# Nanobody replacements at the interface with a CdiI immunity protein

The target was a CdiI immunity protein domain-containing protein from Mycobacteriaceae.

Target sequence: MSDCPVPYDVEQFFGAYFHQDWPFEADDWQGIVDQYSGSATRTPRQLQTLATHIDELRGSCPDSELPTAMMDMGGFYDPRPEMTYTEWLGHVAERLRHHAATSDDSGASRTL

Starting nanobody, numbered sequentially: EVQLVESGGGLVQAGGSLRLSCVASGIDVDEDVLAWYRQPPGNERDWVATIIDELITYADSVKGRFTVSRDNAKNTLYLQMNSLEPEDTATYYCWDTDNAIWGQGTLVTVSS

Folding the sequences together gives this model.
């Protein structure tokens, strides 16, 4: 019943990284986001784009439909009752954007 | 060569407004994924807003107070900041994710 449009990169991210066995990969959801962002194949543009698409999803899709959308993507993380899905998705996007901005592009760190 | 030059920062009283400009060269502001970040004193850079084509997303802390726009003829990205609070005090940076280029930053100080 969910009419939430889900961009391909969002679907791939949640399906691949928050799959049913994700607790074997990290202690918490932050660890999963950090693994994705730390992969040698991720660029700042990819992180920023994924974060933007997550923000659009949580802004256009009612929170009541997000559990179904998450399941349809193959994601197995449930932030409740500590957070709503809308709140959690905002934190995921924020963390992705933090990684995008801290990839050592300030100049001093690039010498290493 | 790609360059981003921010301007428009300054000292303003709480409740006031400022408009920041980011003049770009070497890219077109309507083609690249551009963002505003800010670095509060003694803290890491925090994401403020991103523009991808027609999509503009904002950090929750600035929604309803900050507005991103651009003028393609002037190749300039803007950040209109209203209802400023002391917590908005930071150096504001324009970021081009496609080229991994930061501007030099412009300081905004909001006094209570």
């Amino acid at each position: 019943m969910s009419d939430c449009p889900v961009p391909y990169d969002v679907e791939q991210f949640f399906g691949a990284y928050f799959h049913q066995d994700w607790p074997f990969e990290a202690d918490d959801w932050q660890g999963i986001v950090d693994q994705y962002s730390g992969s040698a194949t991720r660029t700042p543009r990819q992180l920023q784009t994924l974060a933007t698409h997550i923000d659009e999803l949580r802004g256009s899709c009612p929170d009541s439909e997000l559990p179904t959308a998450m399941m349809d993507m193959g994601g197995f993380y449930d932030p409740r009752p500590e957070m709503t899905y809308t709140e959690w998705l905002g934190h995921v996007a924020e963390r992705l954007r933090h990684h995008a901005a801290t990839s050592d592009d300030s100049g001093a760190s690039r010498t290493l | 060569e790609v360059q981003l030059v921010e301007s428009g920062g300054g000292l303003v009283q709480a409740g006031g407004s400022l408009r920041l400009s980011c003049v770009a060269s070497g890219i077109d502001v309507d083609e690249d994924v551009l963002a505003w970040y800010r670095q509060p004193p003694g803290n890491e850079r925090d994401w403020v807003a991103t523009i991808i084509d027609e999509l503009i997303t904002y950090a929750d802390s600035v929604k309803g107070r900050f507005t991103v726009s651009r003028d393609n003829a002037k190749n300039t990205l803007y950040l209109q900041m209203n209802s400023l609070e002391p917590e908005d005090t930071a150096t504001y940076y324009c970021w081009d994710t496609d080229n991994a280029i930061w501007g030099q930053g412009t300081l905004v100080t909001v006094s209570s």

All structures and outcomes here came from computational prediction, not laboratory measurement.

## The CDR2 and CDR3 face

In step 1, with D53E and T97V, predicted binding went up. Binder T97, in CDR3, had rested against target R45 and Q48; valine kept these and added P44, while binder W95 gained contact with target A100. CDR2 position 53 made no steady contact with either side chain. Exchanging a hydroxyl for a methyl plausibly suited the nonpolar P44 ring, although the replacements were not tested separately. This variant became the reference, the best design so far.

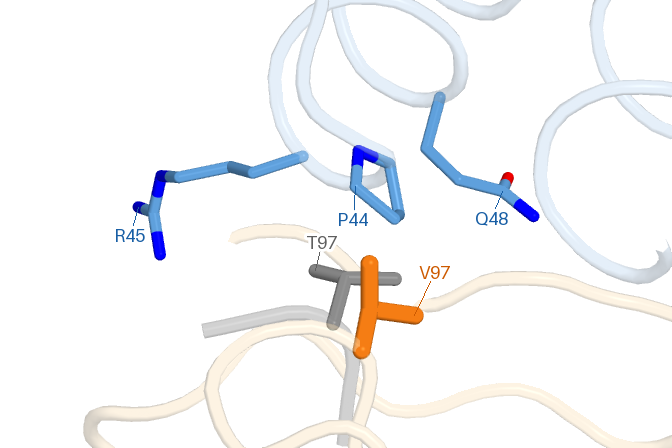
T97V beside target P44, R45 and Q48, with the old side chain gray, the new one orange and target residues blue. Each close-up shows one of several predicted models, with close polar atoms joined by dashes; a bond that most other predictions lack is treated as absent in the text.

In step 2, the variant with I52T and L55N was predicted to perform far worse than the reference. In CDR2, binder I52 had lain against target T49 and T52, and binder L55 against target T52 and E56. The variant could not be placed reliably on the target, perhaps because the polar substitutes offered too little nonpolar surface.

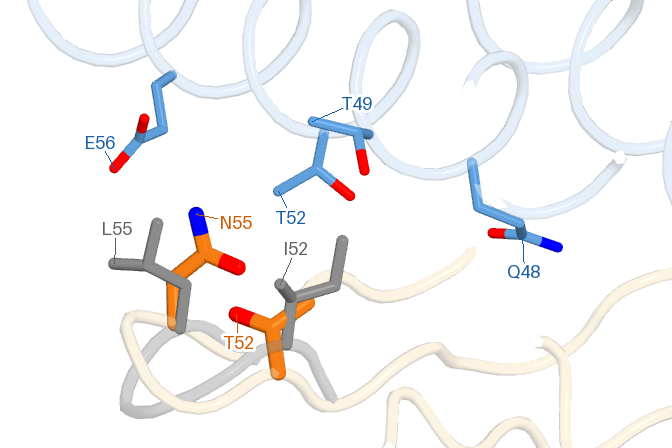
L55N and I52T laid onto the earlier pose, with target Q48, T49, T52 and E56.

In step 3, modelling indicated that T50K greatly weakened the interface. Binder T50, in CDR2, had hydrogen-bonded to target Q48, and no dependable binding mode emerged with lysine. A long, charged chain probably fitted poorly where a short hydroxyl had served, particularly with the positive target R97 nearby.

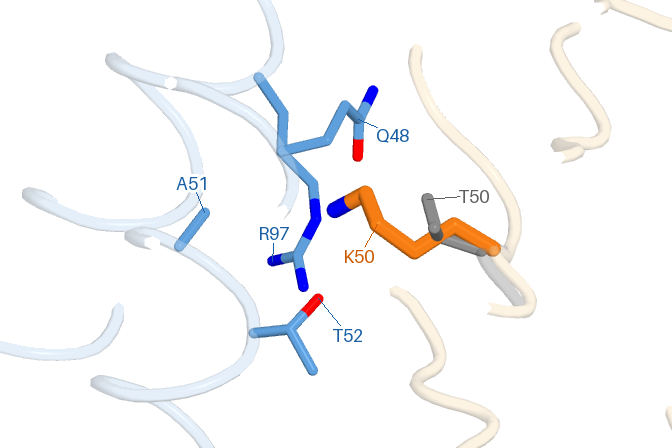
T50K laid onto the earlier pose, with target Q48, A51, T52 and R97.

Following T57Y and D98E in step 4, the nanobody was expected to bind far more weakly. Binder T57, in CDR2, had touched target T52 and hydrogen-bonded to target R97, while binder D98, in CDR3, had formed a salt bridge with target R45. The variant's position was uncertain. Tyrosine's bulk or glutamate's extra length could have disturbed these polar pairings.

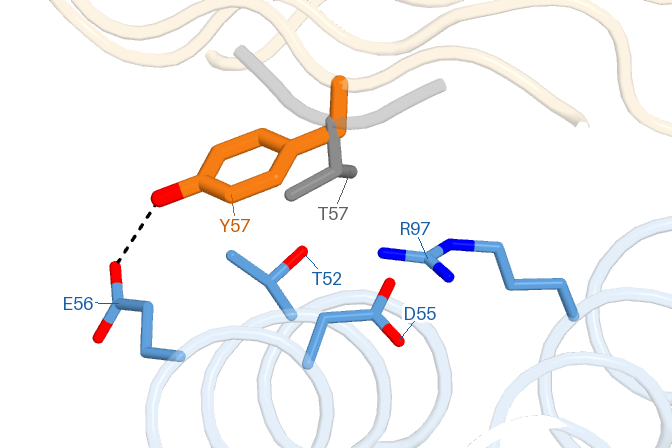
T57Y with target T52, D55, E56 and R97.

## CDR3 and the surroundings of target R45

In step 5, the nanobody carrying D98Q underperformed the reference in predicted binding. Glutamine can form hydrogen bonds but lacks the charge that had paired binder D98 with target R45. No reliable complex was obtained, suggesting that this charge helped to anchor CDR3.

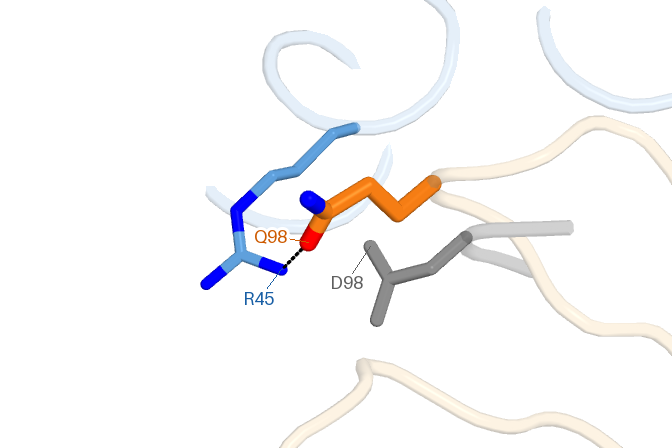
D98Q with target R45.

With V97T and D98E in step 6, computed binding went down. Binder E98 preserved the salt bridge to target R45, but the restored threonine at 97 touched only target P44 and Q48, losing R45. Binder W95 also lost target A100 and A101, so looser CDR3 packing was a likely cause. Since glutamate was compatible with a defined complex here, T57Y became the stronger suspect in step 4.

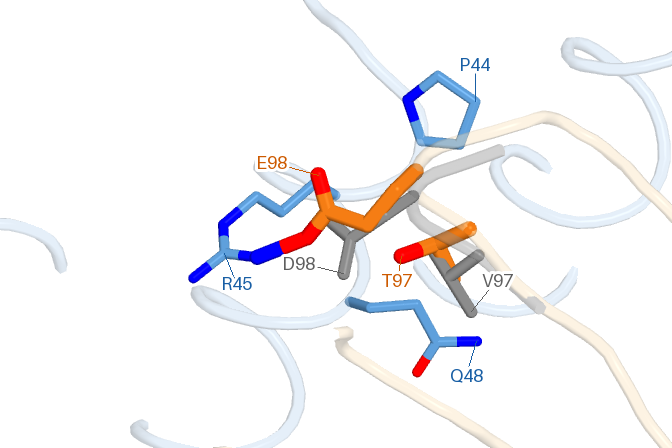
V97T and D98E with target P44, R45 and Q48.

In step 7, the variant with V33A and D98P performed far worse than the reference in the prediction. Binder V33, in CDR1, and D98 had both leaned on target R45, and the new complex was poorly defined. Alanine reduced the nonpolar surface, while proline removed the charge and constrained the backbone, so the pair probably undermined the hold on this arginine from both sides.

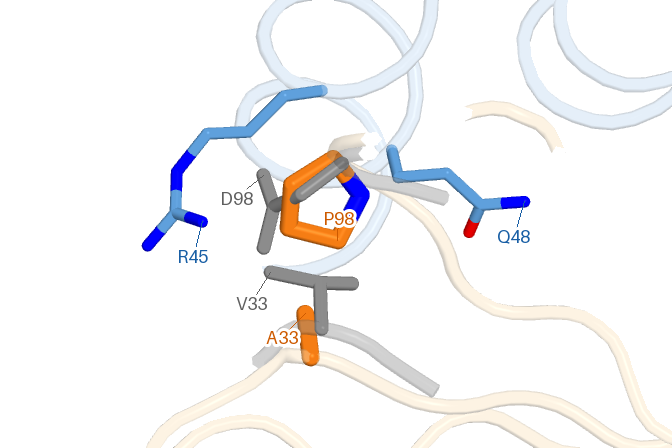
D98P and V33A laid onto the earlier pose, with target R45 and Q48.

In step 8, L55I with V97L was modelled to weaken the interface. Binder I55 retained target E56 but lost target T52, and binder L97 retained target Q48 but lost P44 and R45. Both side chains remained hydrophobic, which suggested that shape mattered as well as polarity, though the cost could not be divided between them.

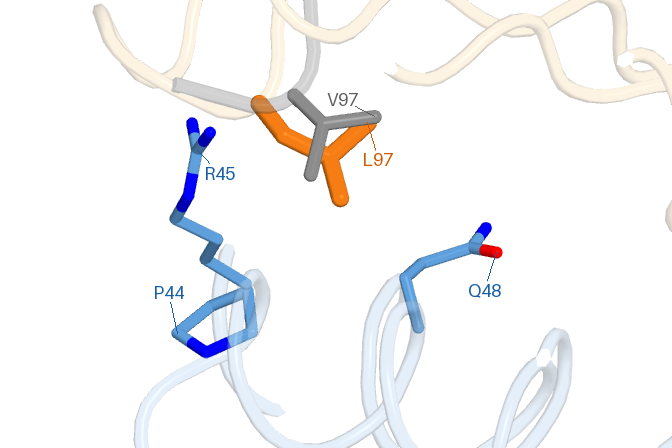
V97L with target P44, R45 and Q48.

## CDR2 along the target helix

Following V33T and L55Y in step 9, predicted binding was far weaker. The variant had no well-supported position in which to assess the former contacts of binder V33 with target R45, or of binder L55 with target T52 and E56. Added polarity at 33, a rigid aromatic ring at 55, or both may have been responsible.

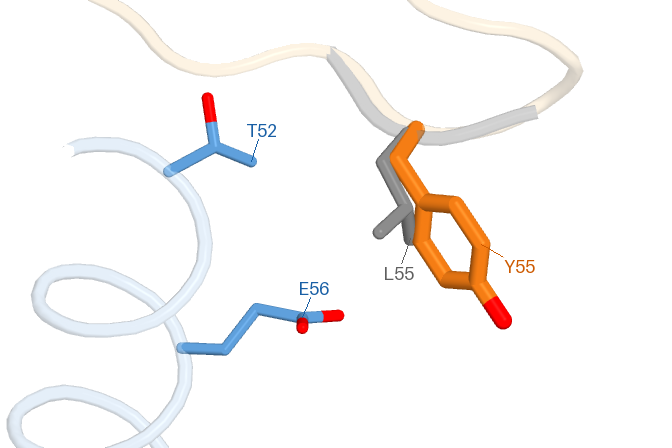
L55Y laid onto the earlier pose, with target T52 and E56.

In step 10, the nanobody carrying I52S fell far short of the reference in computed binding. Binder I52 had covered target T49 and T52, whereas the serine variant could not be positioned with certainty. This single replacement showed the sensitivity of the site, probably because a small polar residue could not cover those threonines.

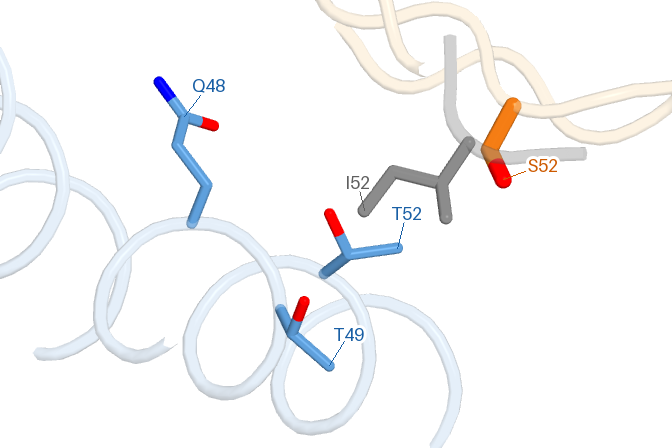
I52S with target Q48, T49 and T52.

With I52M and D98Q in step 11, predicted binding dropped sharply, and the binding mode was again unresolved. D98Q alone had produced a smaller loss, which implied an additional cost from methionine. Though hydrophobic, its flexible, unbranched chain may have fitted target T49 and T52 less well than isoleucine.

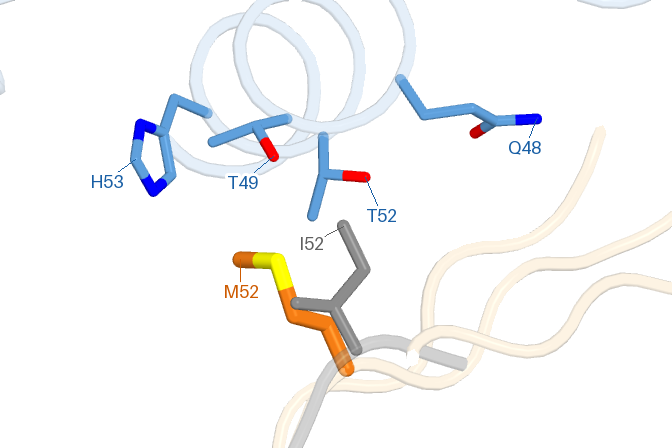
I52M with target Q48, T49, T52 and H53.

In step 12, the L55R variant was predicted to perform better than the reference. Binder R55 kept leucine's contacts with target T52 and E56 and added a salt bridge to E56. Arginine's aliphatic stem apparently stood in for leucine while its charged tip met the acid, a combination that asparagine, isoleucine and tyrosine could not offer. L55R was carried forward.

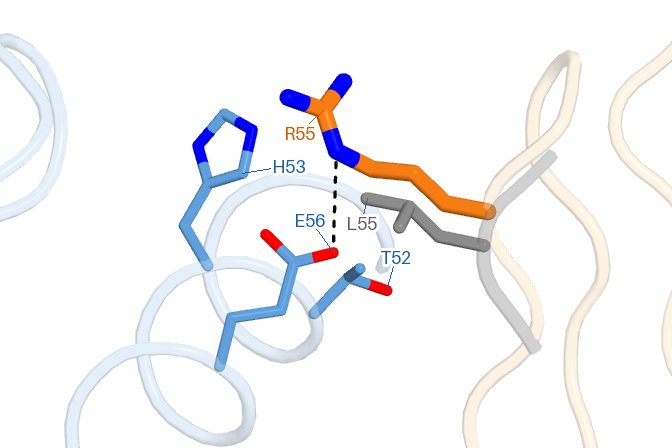
L55R with target T52, H53 and E56.

## CDR1 position 33

In step 13, modelling indicated that V33I with I56P strengthened the interface. Binder I33 lay against target R45 as valine had, CDR2 position 56 had no steady target contact before or after, and binder I52 lost target T49. These contacts did not explain the gain, although fuller packing at 33 or a stiffer CDR2 might have contributed. Both replacements entered the reference.

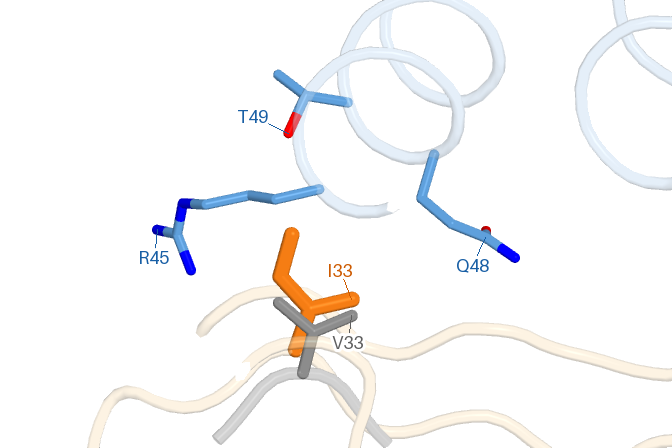
V33I with target R45, Q48 and T49.

Following I33L in step 14, the nanobody was expected to bind about as strongly as before. Leucine touched target Q48 as well as R45, and hydrogen bonds appeared from the binder E31 backbone to target R45 and from binder E53 to target H53. However, binder T50 and T57 lost their hydrogen bonds to target Q48 and R97, and binder D98 lost its packing against target R45. Gains and losses seemed to cancel, and I33 was retained.

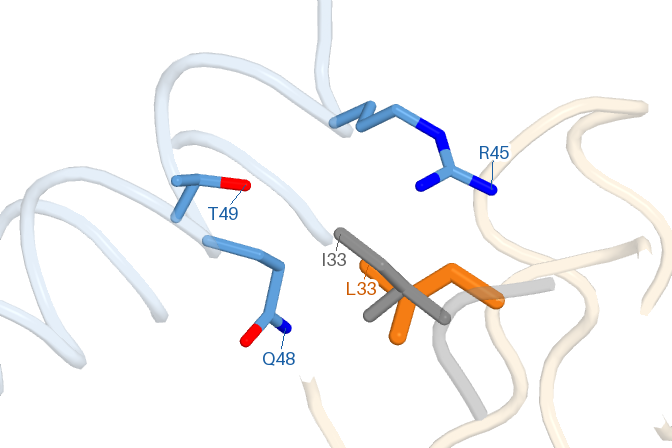
I33L with target R45, Q48 and T49.

In step 15, the nanobody carrying I33D and I52F ranked far below the reference in predicted binding. The binder's isoleucines had touched target R45 and T52, respectively, and no trustworthy arrangement was found without them. Aspartate might seem a natural partner for R45, but position 33 had supplied nonpolar packing, and phenylalanine may have been too bulky at 52. Neither effect was isolated.

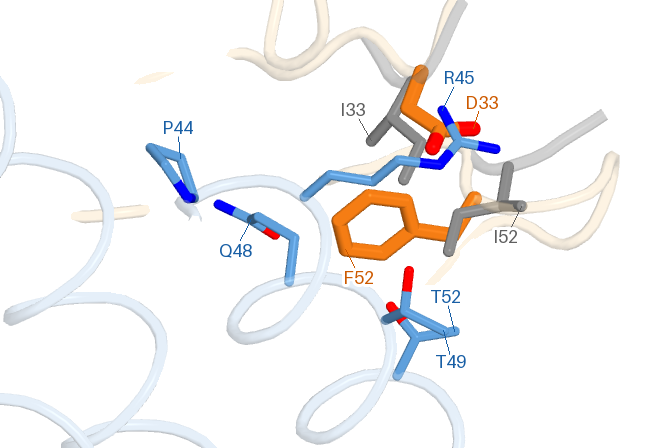
I52F and I33D laid onto the earlier pose, with target P44, R45, Q48, T49 and T52.

## The end of CDR2 and the CDR3 loop

With A59R in step 16, predicted binding went up. Binder A59, in CDR2, had made no steady contact, and arginine only grazed target E94. An unfavorable approach of binder K63 to the similarly charged target R58 also disappeared. Better electrostatics at this edge was a plausible explanation, although no salt bridge to E94 was seen. A59R was carried forward.

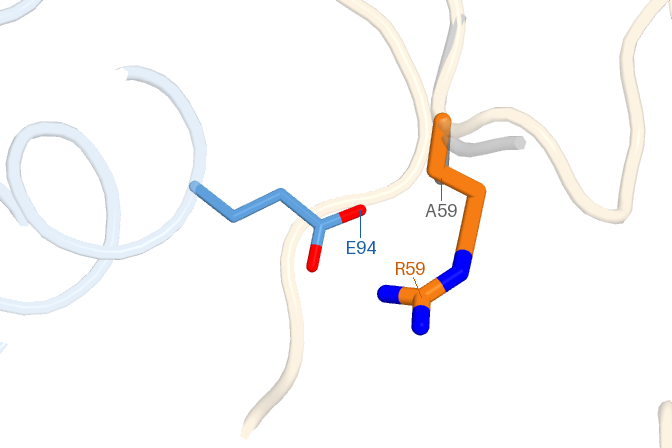
A59R with target E94.

In step 17, the D98R variant was computed to perform far worse than the reference. It put a positive charge where binder D98 had paired with target R45, and no credible complex resulted. Repulsion between the arginines would fit a loss larger than that caused by neutral glutamine.

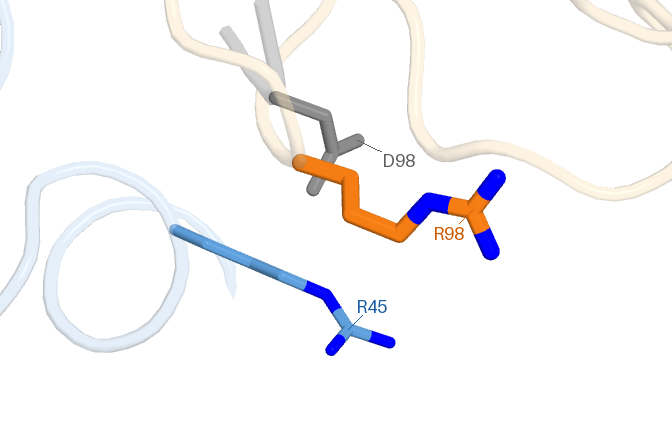
D98R with target R45.

In step 18, modelling indicated that A100D left interface strength about unchanged. The backbone of binder A100, in CDR3, had hydrogen-bonded to target R110, and aspartate exchanged this for a salt bridge to the same residue. Trading one polar contact for another on a target loop may have offered little net benefit. A100 was retained.

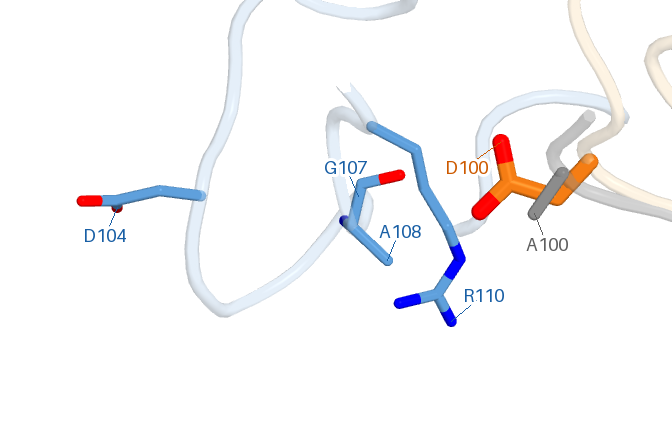
A100D with target D104, G107, A108 and R110.

## The resulting interface

The best design overall was that of step 16, carrying V33I, D53E, L55R, I56P, A59R and T97V. Its interface was confidently modelled, and its predicted binding was far better than that of the starting nanobody.

Final sequence: EVQLVESGGGLVQAGGSLRLSCVASGIDVDEDILAWYRQPPGNERDWVATIIEERPTYRDSVKGRFTVSRDNAKNTLYLQMNSLEPEDTATYYCWDVDNAIWGQGTLVTVSS

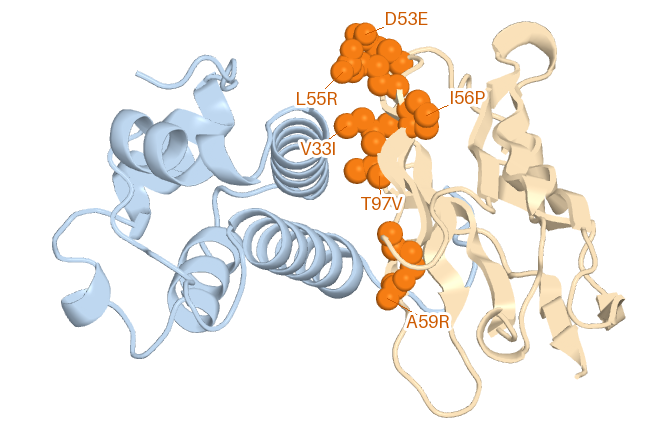
The final complex, with the target pale blue, the binder pale orange and side chains that differ from the start as orange spheres.

Around target P44, R45 and Q48, the predictions favored an acid at binder position 98, preferably aspartate, supported by valine at 97 and an aliphatic residue such as isoleucine or leucine at 33. Further along that helix, they favored the short hydroxyl of binder T50 for target Q48, isoleucine at 52 against target T52, and arginine at 55 for target E56. Arginine at 59, near target E94, was also beneficial in the models.

Unchanged binder residues completed the predicted interface. Y37, W47 and T57 engaged target R97, with Y37 also bonding to target Q48, and W95 and W102 lay against target A101. Binder D60 and framework R45 formed salt bridges with target R58 and D105, respectively.

The predictions disfavored removing or reversing the charge at binder position 98, and placing lysine at 50 or serine at 52. Evidence from paired replacements also argued, less directly, against small or polar residues at 33, leucine at 97, and aromatic rings at 52, 55 or 57.